# Designing a minibinder for a bacterial GntR family transcriptional regulator

Target sequence: MPFYRQIVDQIAALVRTGQLRAGDQLPSYRDLAGQVLVSLITVRRAYAELQSAGLVVRKQGRGTFVADTVTTASRAALRKQGKAALRAALDQARGLGLSAQELAPIVRALLTELENEQ

Starting minibinder sequence: SDRAYRIALRILGRLAERATDEQDRRIILAARNNLQYADEADKRAIFRAVRRYLRRRDRVGGDEARRRRAMSNFIQPLHRGLVRIIIKKYIRNQ

Here is the predicted structure of the unmutated complex.
Amino acid sequence: MPFYRQIVDQIAALVRTGQLRAGDQLPSYRDLAGQVLVSLITVRRAYAELQSAGLVVRKQGRGTFVADTVTTASRAALRKQGKAALRAALDQARGLGLSAQELAPIVRALLTELENEQ
Amino acid sequence: SDRAYRIALRILGRLAERATDEQDRRIILAARNNLQYADEADKRAIFRAVRRYLRRRDRVGGDEARRRRAMSNFIQPLHRGLVRIIIKKYIRNQ
């Protein structure tokens, strides 16, 4: 996988998970290239791809920003995927004989653990 | 956690000194120099990657080809993680 693709995929994932939000500014081409040790061309290519995909916009003279319209659609898709994964896990736990009432406190405890890991 | 952080800085420094590839050395140093901007999940991933590498390096001994592969398997995810760390640095500095 070319490194510009890895940059695209990681920035897109940060947008989809909400860690980069609409209006957030990305690093300049020069700053990112220097700090992650890739060519300026590599970063320009990655940012161009993100813009073509509608995930970021370049504002002339001001830099590159996360696009306003992408956040809602990306979060809806992420929520749908997350719901499906959780449903599959809950179905497996029901197969072990655990009721929804027994599962509720388990799920709450797991969510608390995930928050503390952040 | 501060202790684990300081240990990670020291280990990354030693790995950079022993790296035979200049690009590998630069990537390790960049990760070390920016570790303060990593969240706890990124730090744990780096700690796991370091531990996995050290265990593999000890197991493969002096076989140079296997040592280079072990280093490559460590460097690739570290380099990918550096992108996340640098982006989060810019978010936090805004």

All structures and binding changes described here are computed predictions, not laboratory measurements.

## Mutant 1

Q: In the binder's fourth helix, Tyr90 rests against the target's Pro27 and Asp31. What comes of changing tyrosine 90 to leucine?

A: Predicted affinity is about the same, so the starting design remains the current lead. Leucine keeps both contacts and adds target Leu32. A nonpolar side chain seems sufficient here, without the ring or hydroxyl.

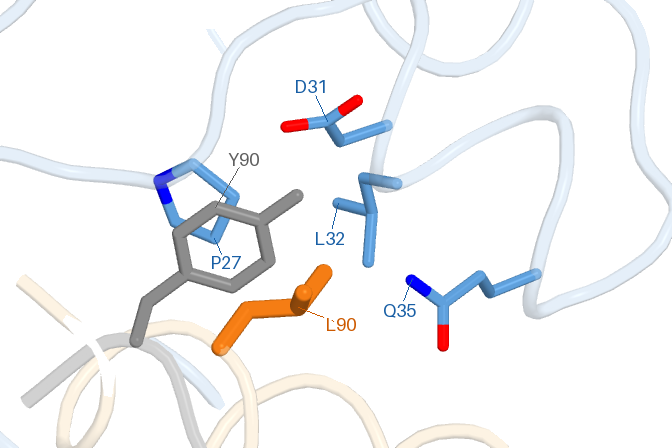
Tyrosine 90 to leucine near target Pro27, Asp31 and Leu32, with the old side chain gray, the new one orange and target residues blue. Throughout, dashed lines are the polar contacts of just the one model drawn; only those that persist from model to model count as bonds in the text.

## Mutant 2

Q: Binder Val83, on the same helix, touches target Phe3 and Val36. How does valine 83 to lysine compare?

A: It ranks worse and is dropped. Lysine keeps Val36 and hydrogen-bonds to target Gln6, but loses Phe3, while the backbone of binder Arg84 bonds to target Gln10. These bonds probably cannot repay the cost of fitting a long, charged side chain into a snug, nonpolar site.

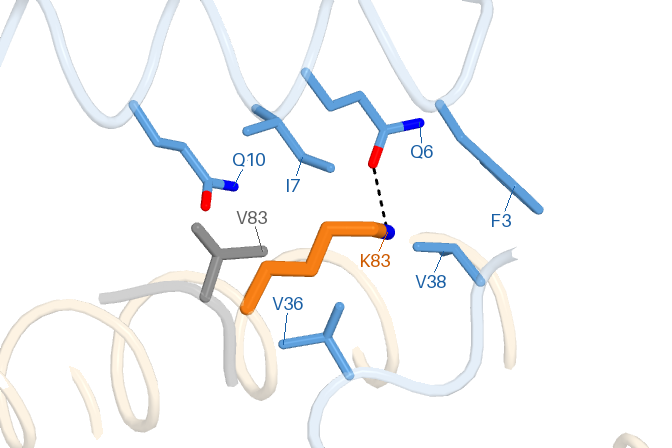
Valine 83 to lysine among target Phe3, Gln6, Gln10 and Val36.

## Mutant 3

Q: Next door, binder Leu82 lies against target Val36. What is the effect of leucine 82 to asparagine?

A: The calculation strongly disfavors it, and the current lead stands. No reliable bound arrangement emerges, so new contacts cannot be read. A polar amide may suit the valine poorly, and asparagine also tends to destabilize helices.

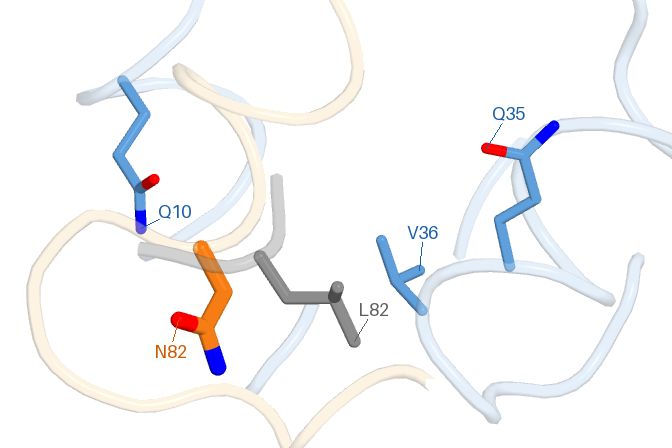
Leucine 82 to asparagine beside target Gln35 and Val36.

## Mutant 4

Q: With the same Val36 contact at stake, how does the binder fare with leucine 82 to alanine?

A: It ranks about level with the current lead and is not kept. Alanine only grazes Val36, and binder Ile86 loses that residue. Meanwhile, binder Arg80 gains target Gln10, and binder Tyr90 gains target Gln25 and Leu26. Leucine's bulk looks dispensable, suggesting that asparagine's problem is polarity or poor helix formation.

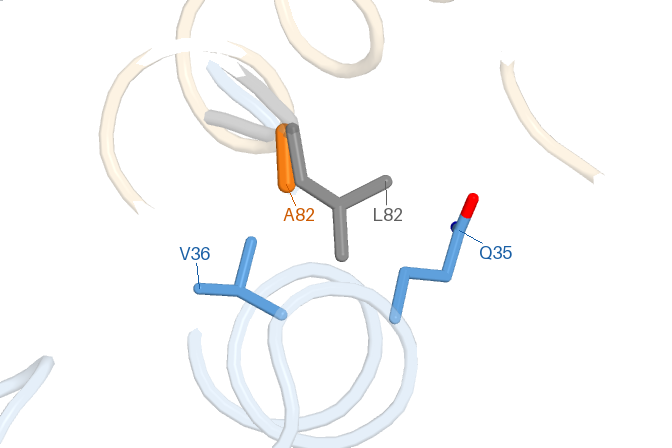
Leucine 82 to alanine beside target Gln35 and Val36.

## Mutant 5

Q: Val50, in the binder's third helix, has no consistent contact with the target. Does valine 50 to isoleucine matter?

A: The calculation is essentially indifferent, and the current lead stays. Isoleucine makes no lasting contact either, so this conservative substitution probably leaves the binding surface as it is.

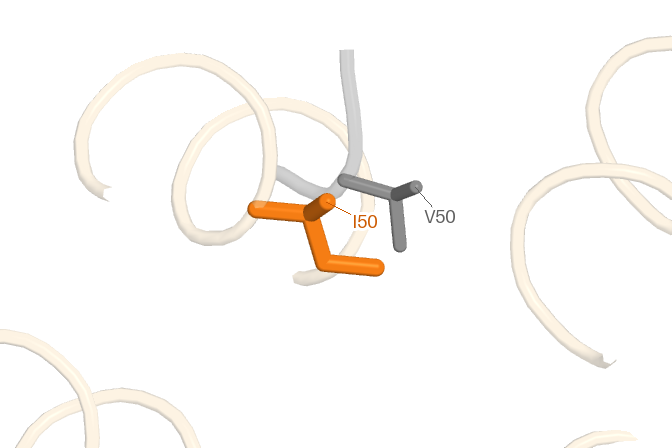
Valine 50 to isoleucine, with no target residue near enough to draw.

## Mutant 6

Q: Binder Ala41, also in the third helix, likewise lacks a regular target partner. What follows from alanine 41 to arginine?

A: Predicted affinity rises, and this mutant becomes the current lead. Arginine forms no persistent contact of its own, although binder Val83 now touches target Ile7. The effect may be indirect; the contacts do not really explain it.

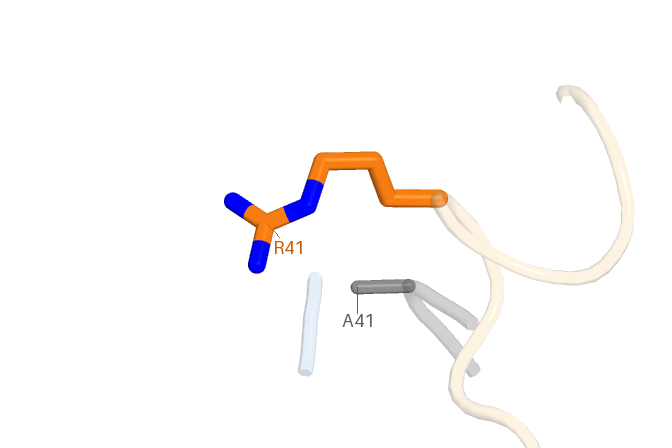
Alanine 41 to arginine, with no target residue near enough to draw.

## Mutant 7

Q: In the binder's fourth helix, Ile86 sits against target Leu32, Gln35 and Val36. What happens with isoleucine 86 to aspartate?

A: The result is a large predicted loss, and the substitution is discarded. The binder has no dependable placement on the target. A likely cause is that a carboxylate facing leucine and valine must shed water without finding a compensating charge.

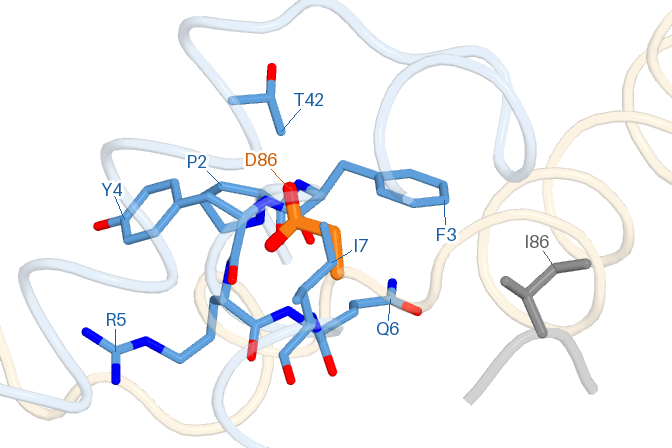
Isoleucine 86 to aspartate, overlaid on the earlier design's pose, with target Phe3, Tyr4, Arg5 and Ile7 among the residues drawn.

## Mutant 8

Q: Binder His79, in the fourth helix, touches target Phe3 and Val36 and hydrogen-bonds to the Val36 backbone. How does histidine 79 to asparagine rank?

A: Far worse, leaving the current lead in place. Asparagine trades those contacts for a hydrogen bond to target Gln6. Binder Gln23 loses its bond to the target's Leu37 backbone, while it and binder Ile27 move against Phe3. A small amide probably cannot cover the nonpolar surface that the ring does.

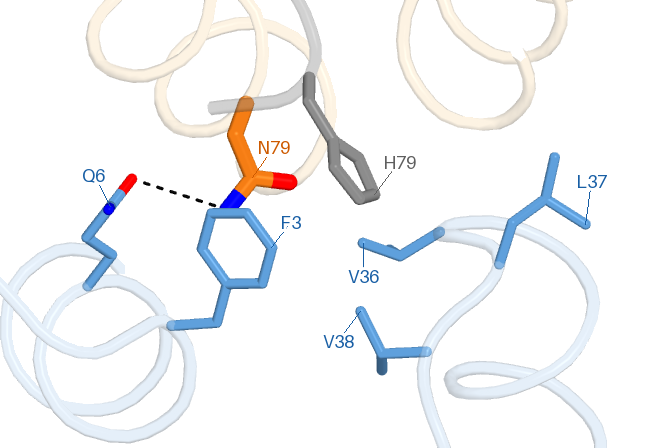
Histidine 79 to asparagine near target Phe3, Gln6 and Val36.

## Mutant 9

Q: Starting again from binder His79, with its Phe3 and Val36 contacts and its hydrogen bond, what does histidine 79 to phenylalanine do?

A: This mutant is predicted to bind far better and becomes the current lead, retaining Arg41. Phenylalanine gives up the hydrogen bond but nestles among target Phe3, Gln6, Ile7, Val36 and Val38. Binder Ile27 and Ile75 also gain Phe3, though binder Val83 loses it, and binder Gln76 bonds to the target's Met1 backbone. Filling this largely hydrophobic pocket appears to be worth more than histidine's polar interaction.

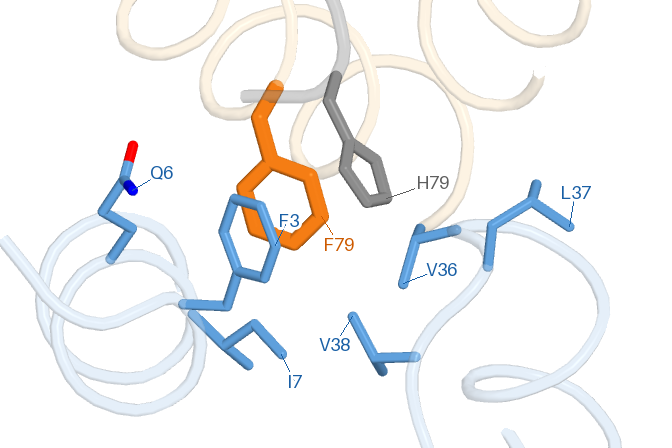
Histidine 79 to phenylalanine among target Phe3, Gln6, Ile7, Val36 and Val38.

## Mutant 10

Q: Binder Phe79 now contacts target Phe3, Gln6, Ile7, Val36 and Val38. What is the outcome of phenylalanine 79 to leucine?

A: Predicted affinity falls sharply, so phenylalanine stays. Leucine reaches only Phe3 and Gln6, and binder Ile86 also loses Val36. Being hydrophobic seems insufficient: the smaller, branched side chain does not span the pocket.

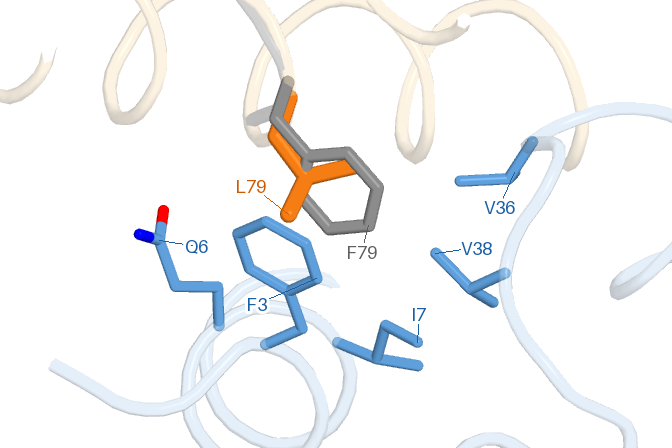
Phenylalanine 79 to leucine among target Phe3, Gln6, Ile7, Val36 and Val38.

## Mutant 11

Q: Further along the binder's fourth helix, Ile87 meets target Ile11, Leu14, Leu20, Pro27 and Leu32. How does isoleucine 87 to valine fare?

A: There is little predicted change, and the current lead is retained. Valine keeps all but Leu32. Binder Lys88 gains Leu14, while binder Ile75 and Gln76 lose contacts near the target's N-terminus. This hydrophobic patch apparently accepts a slightly smaller residue of similar chemistry.

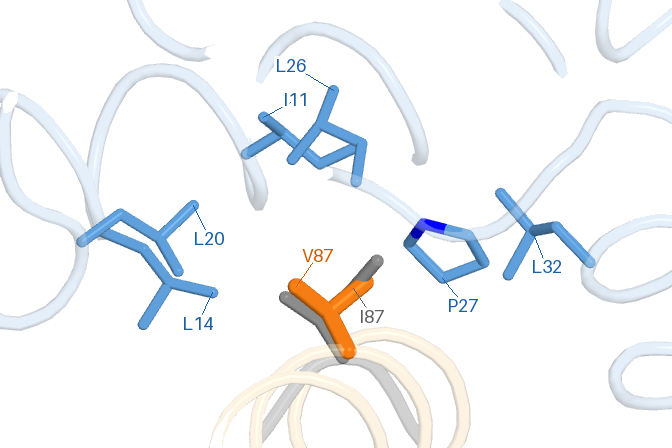
Isoleucine 87 to valine among target Ile11, Leu14, Leu20, Pro27 and Leu32.

## Mutant 12

Q: Back in the pocket that binder Phe79 occupies between target Phe3, Gln6, Ile7, Val36 and Val38, how does phenylalanine 79 to methionine compare?

A: It is heavily disfavored by the calculation and set aside. Methionine holds Phe3, Gln6 and Val36 but misses Ile7 and Val38, and a new hydrogen bond from binder Lys89 to target Gln35 does not make up the difference. Together, the substitutions here suggest a need for a broad, flat, nonpolar ring.

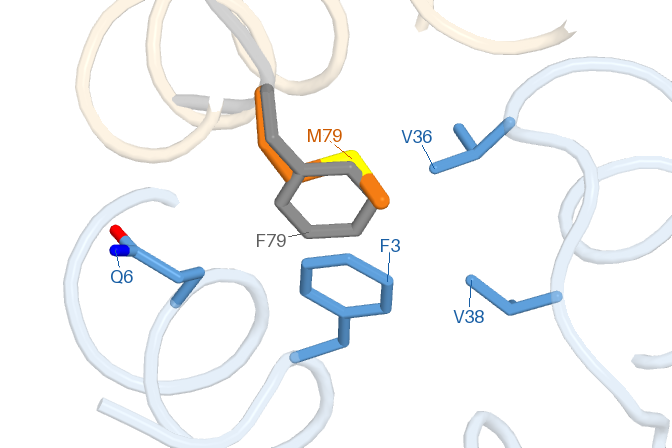
Phenylalanine 79 to methionine, with the old binder overlaid on the new pose, near target Phe3, Gln6, Val36 and Val38.

## Mutant 13

Q: In the binder's second helix, Gln23 touches target Phe3 and hydrogen-bonds to the backbone of target Leu37. What does glutamine 23 to tyrosine bring?

A: Neither a clear predicted gain nor a loss, so it is not adopted. Tyrosine preserves both interactions and also leans on Leu37. Binder Ile27 shifts from Phe3 to Leu37, and binder Ile75 loses Phe3. The added packing may simply offset what is displaced.

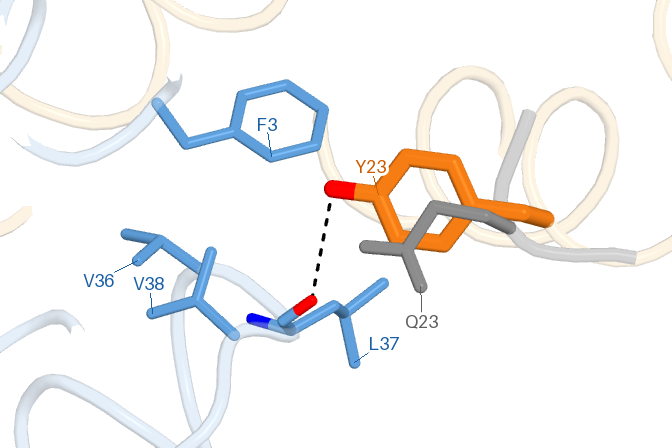
Glutamine 23 to tyrosine beside target Phe3 and Leu37.

## Mutant 14

Q: Near the end of the binder's fourth helix, Ile91 touches target Leu20 and Asp24. What results from isoleucine 91 to lysine?

A: The ranking hardly moves, and the current lead holds. Lysine forms a salt bridge with Asp24 and a hydrogen bond to the target's Gln19 backbone. However, it loses Leu20 and approaches the positive charge of target Arg21. These effects plausibly cancel.

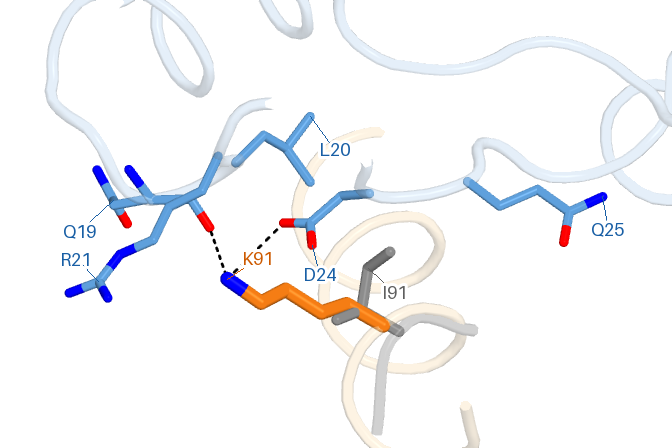
Isoleucine 91 to lysine near target Gln19, Leu20, Arg21 and Asp24.

## Mutant 15

Q: Arg26, in the binder's second helix, rests on target Leu37. How does arginine 26 to alanine affect predicted binding?

A: Very little, and the substitution is not carried forward. Alanine still touches Leu37, which suggests that arginine's length and charge contribute little.

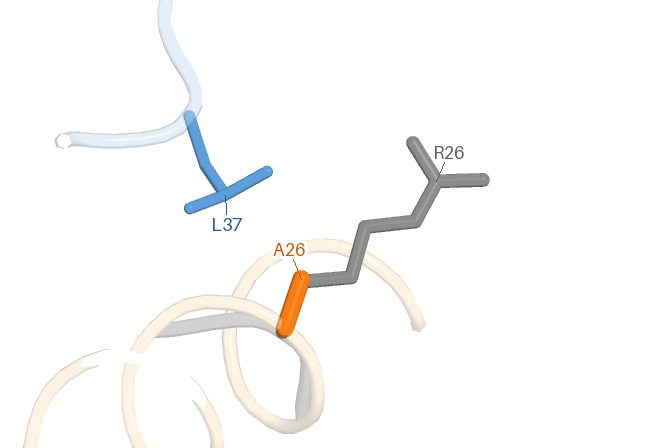
Arginine 26 to alanine beside target Leu37.

## Mutant 16

Q: In the current lead, binder Arg41 only brushes target Gln19. What happens with arginine 41 to serine?

A: The two rank about equally, and arginine stays. Serine has no lasting target contact, and binder Gln94 loses its hydrogen bond to the target's Gln25 backbone. Since serine does about as well, the earlier predicted gain is hard to attribute to arginine's charge or reach.

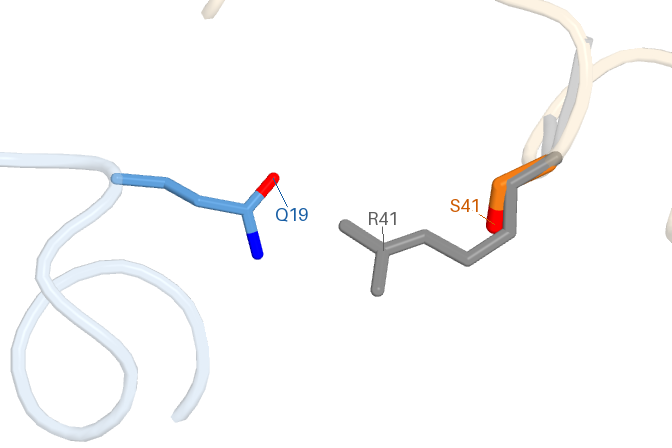
Arginine 41 to serine near target Gln19.

## Mutant 17

Q: Binder Ile87 lies among target Ile11, Leu14, Leu20, Pro27 and Leu32. How does isoleucine 87 to arginine rank?

A: It is predicted to bind much worse and is dropped. The modelling yields no trustworthy complex. Whereas valine preserves the compact, oily character of this position, arginine probably brings too much length and a charge that is costly to bury.

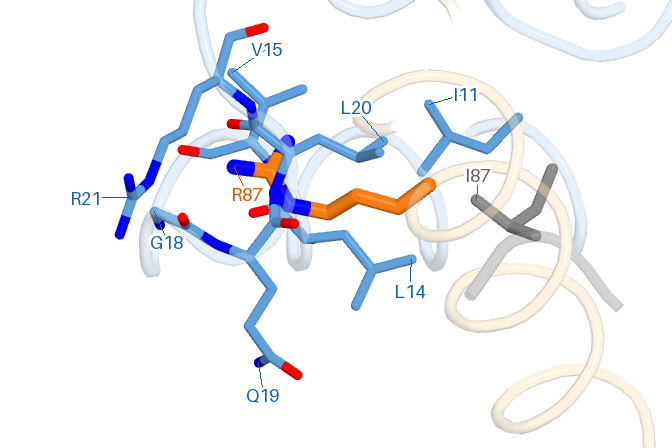
Isoleucine 87 to arginine, overlaid on the earlier design's pose, with target Ile11, Leu14, Leu20 and Arg21 among the residues drawn.

## Mutant 18

Q: Binder Val83 now touches target Ile7 and Val36. What is the effect of valine 83 to phenylalanine?

A: Predicted affinity drops steeply, so valine remains. The ring contacts target Ile7, Gln10, Ile11 and Leu32 but leaves Val36. Binder Ile87 loses target Ile11 and Leu20, and binder Arg84 loses Gln10. The ring seems to crowd out its neighbors; like lysine, it may be too large for this site.

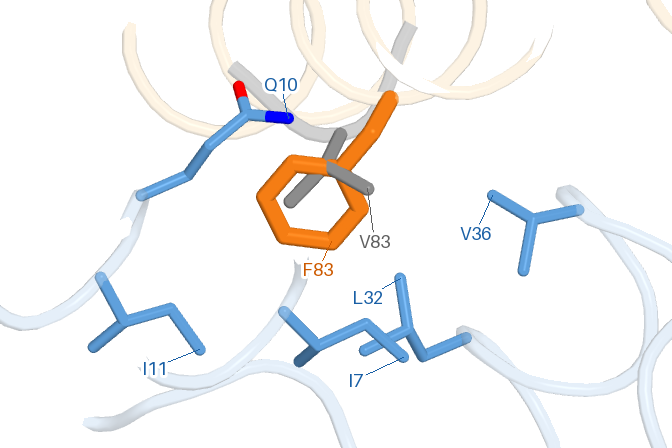
Valine 83 to phenylalanine among target Ile7, Gln10, Ile11, Leu32 and Val36.

## Mutant 19

Q: Returning to binder Arg26 and its contact with target Leu37, how does arginine 26 to phenylalanine fare?

A: It ranks worse and is not kept. Phenylalanine still touches Leu37, but binder Gln23 loses its hydrogen bond to that residue's backbone. Given that alanine is tolerated, the likely problem is a rigid ring disturbing the local fit.

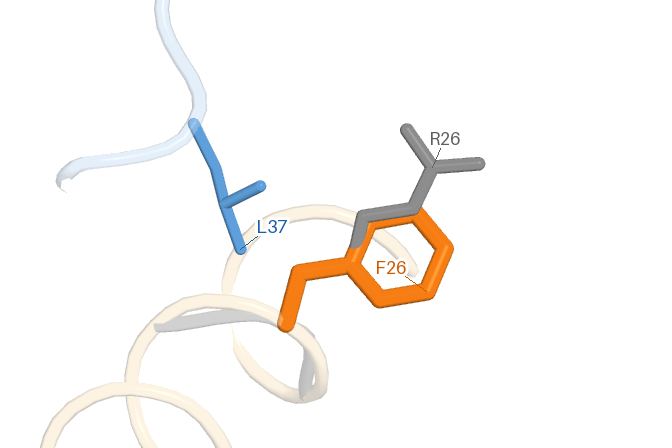
Arginine 26 to phenylalanine, with the old binder overlaid on the new pose, beside target Leu37.

## What this target wants from a binder

The best design is mutant 9, which combines alanine 41 to arginine with histidine 79 to phenylalanine. It ranks far better than the starting design, and its interface is predicted with confidence.

Final sequence: SDRAYRIALRILGRLAERATDEQDRRIILAARNNLQYADERDKRAIFRAVRRYLRRRDRVGGDEARRRRAMSNFIQPLFRGLVRIIIKKYIRNQ

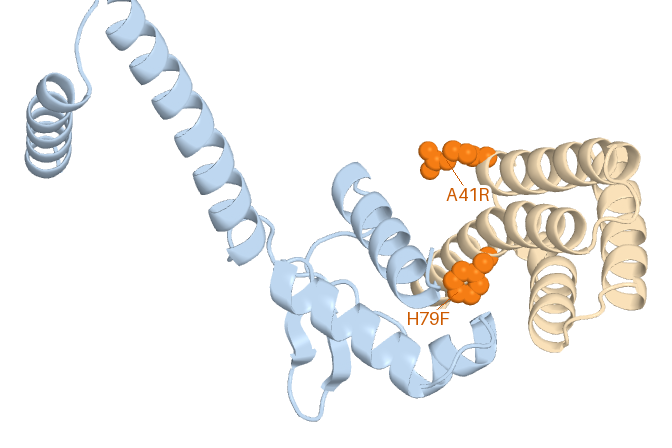
The final complex, with the target pale blue, the binder pale orange and side chains that differ from the start as orange spheres.

The predictions favor an interface carried by the nonpolar face of the binder's fourth helix. Position 79 does best with phenylalanine, which spans the target pocket formed by Phe3, Gln6, Ile7, Val36 and Val38. Position 83 favors a small hydrophobic residue, valine, against target Ile7 and Val36. Position 86 favors isoleucine over aspartate beside target Gln35 and Val36, and position 87 takes isoleucine or valine against the patch around target Ile11, Leu14 and Leu20. Position 82 accepts leucine or alanine.

Around this core, the calculation allows more freedom: glutamine or tyrosine at binder position 23, both bonding to the target's Leu37 backbone, arginine or alanine at 26, tyrosine or leucine at 90, and isoleucine or lysine at 91. Arginine at 41 is favored over alanine for unclear reasons, and serine does about as well.

The predictions argue against charges at binder positions 83, 86 and 87, asparagine at 79 or 82, leucine or methionine in place of the ring at 79, and phenylalanine at 26 or 83. Added contacts alone are a poor guide: a larger side chain can touch more of the target and still rank worse when its neighbors lose their hold.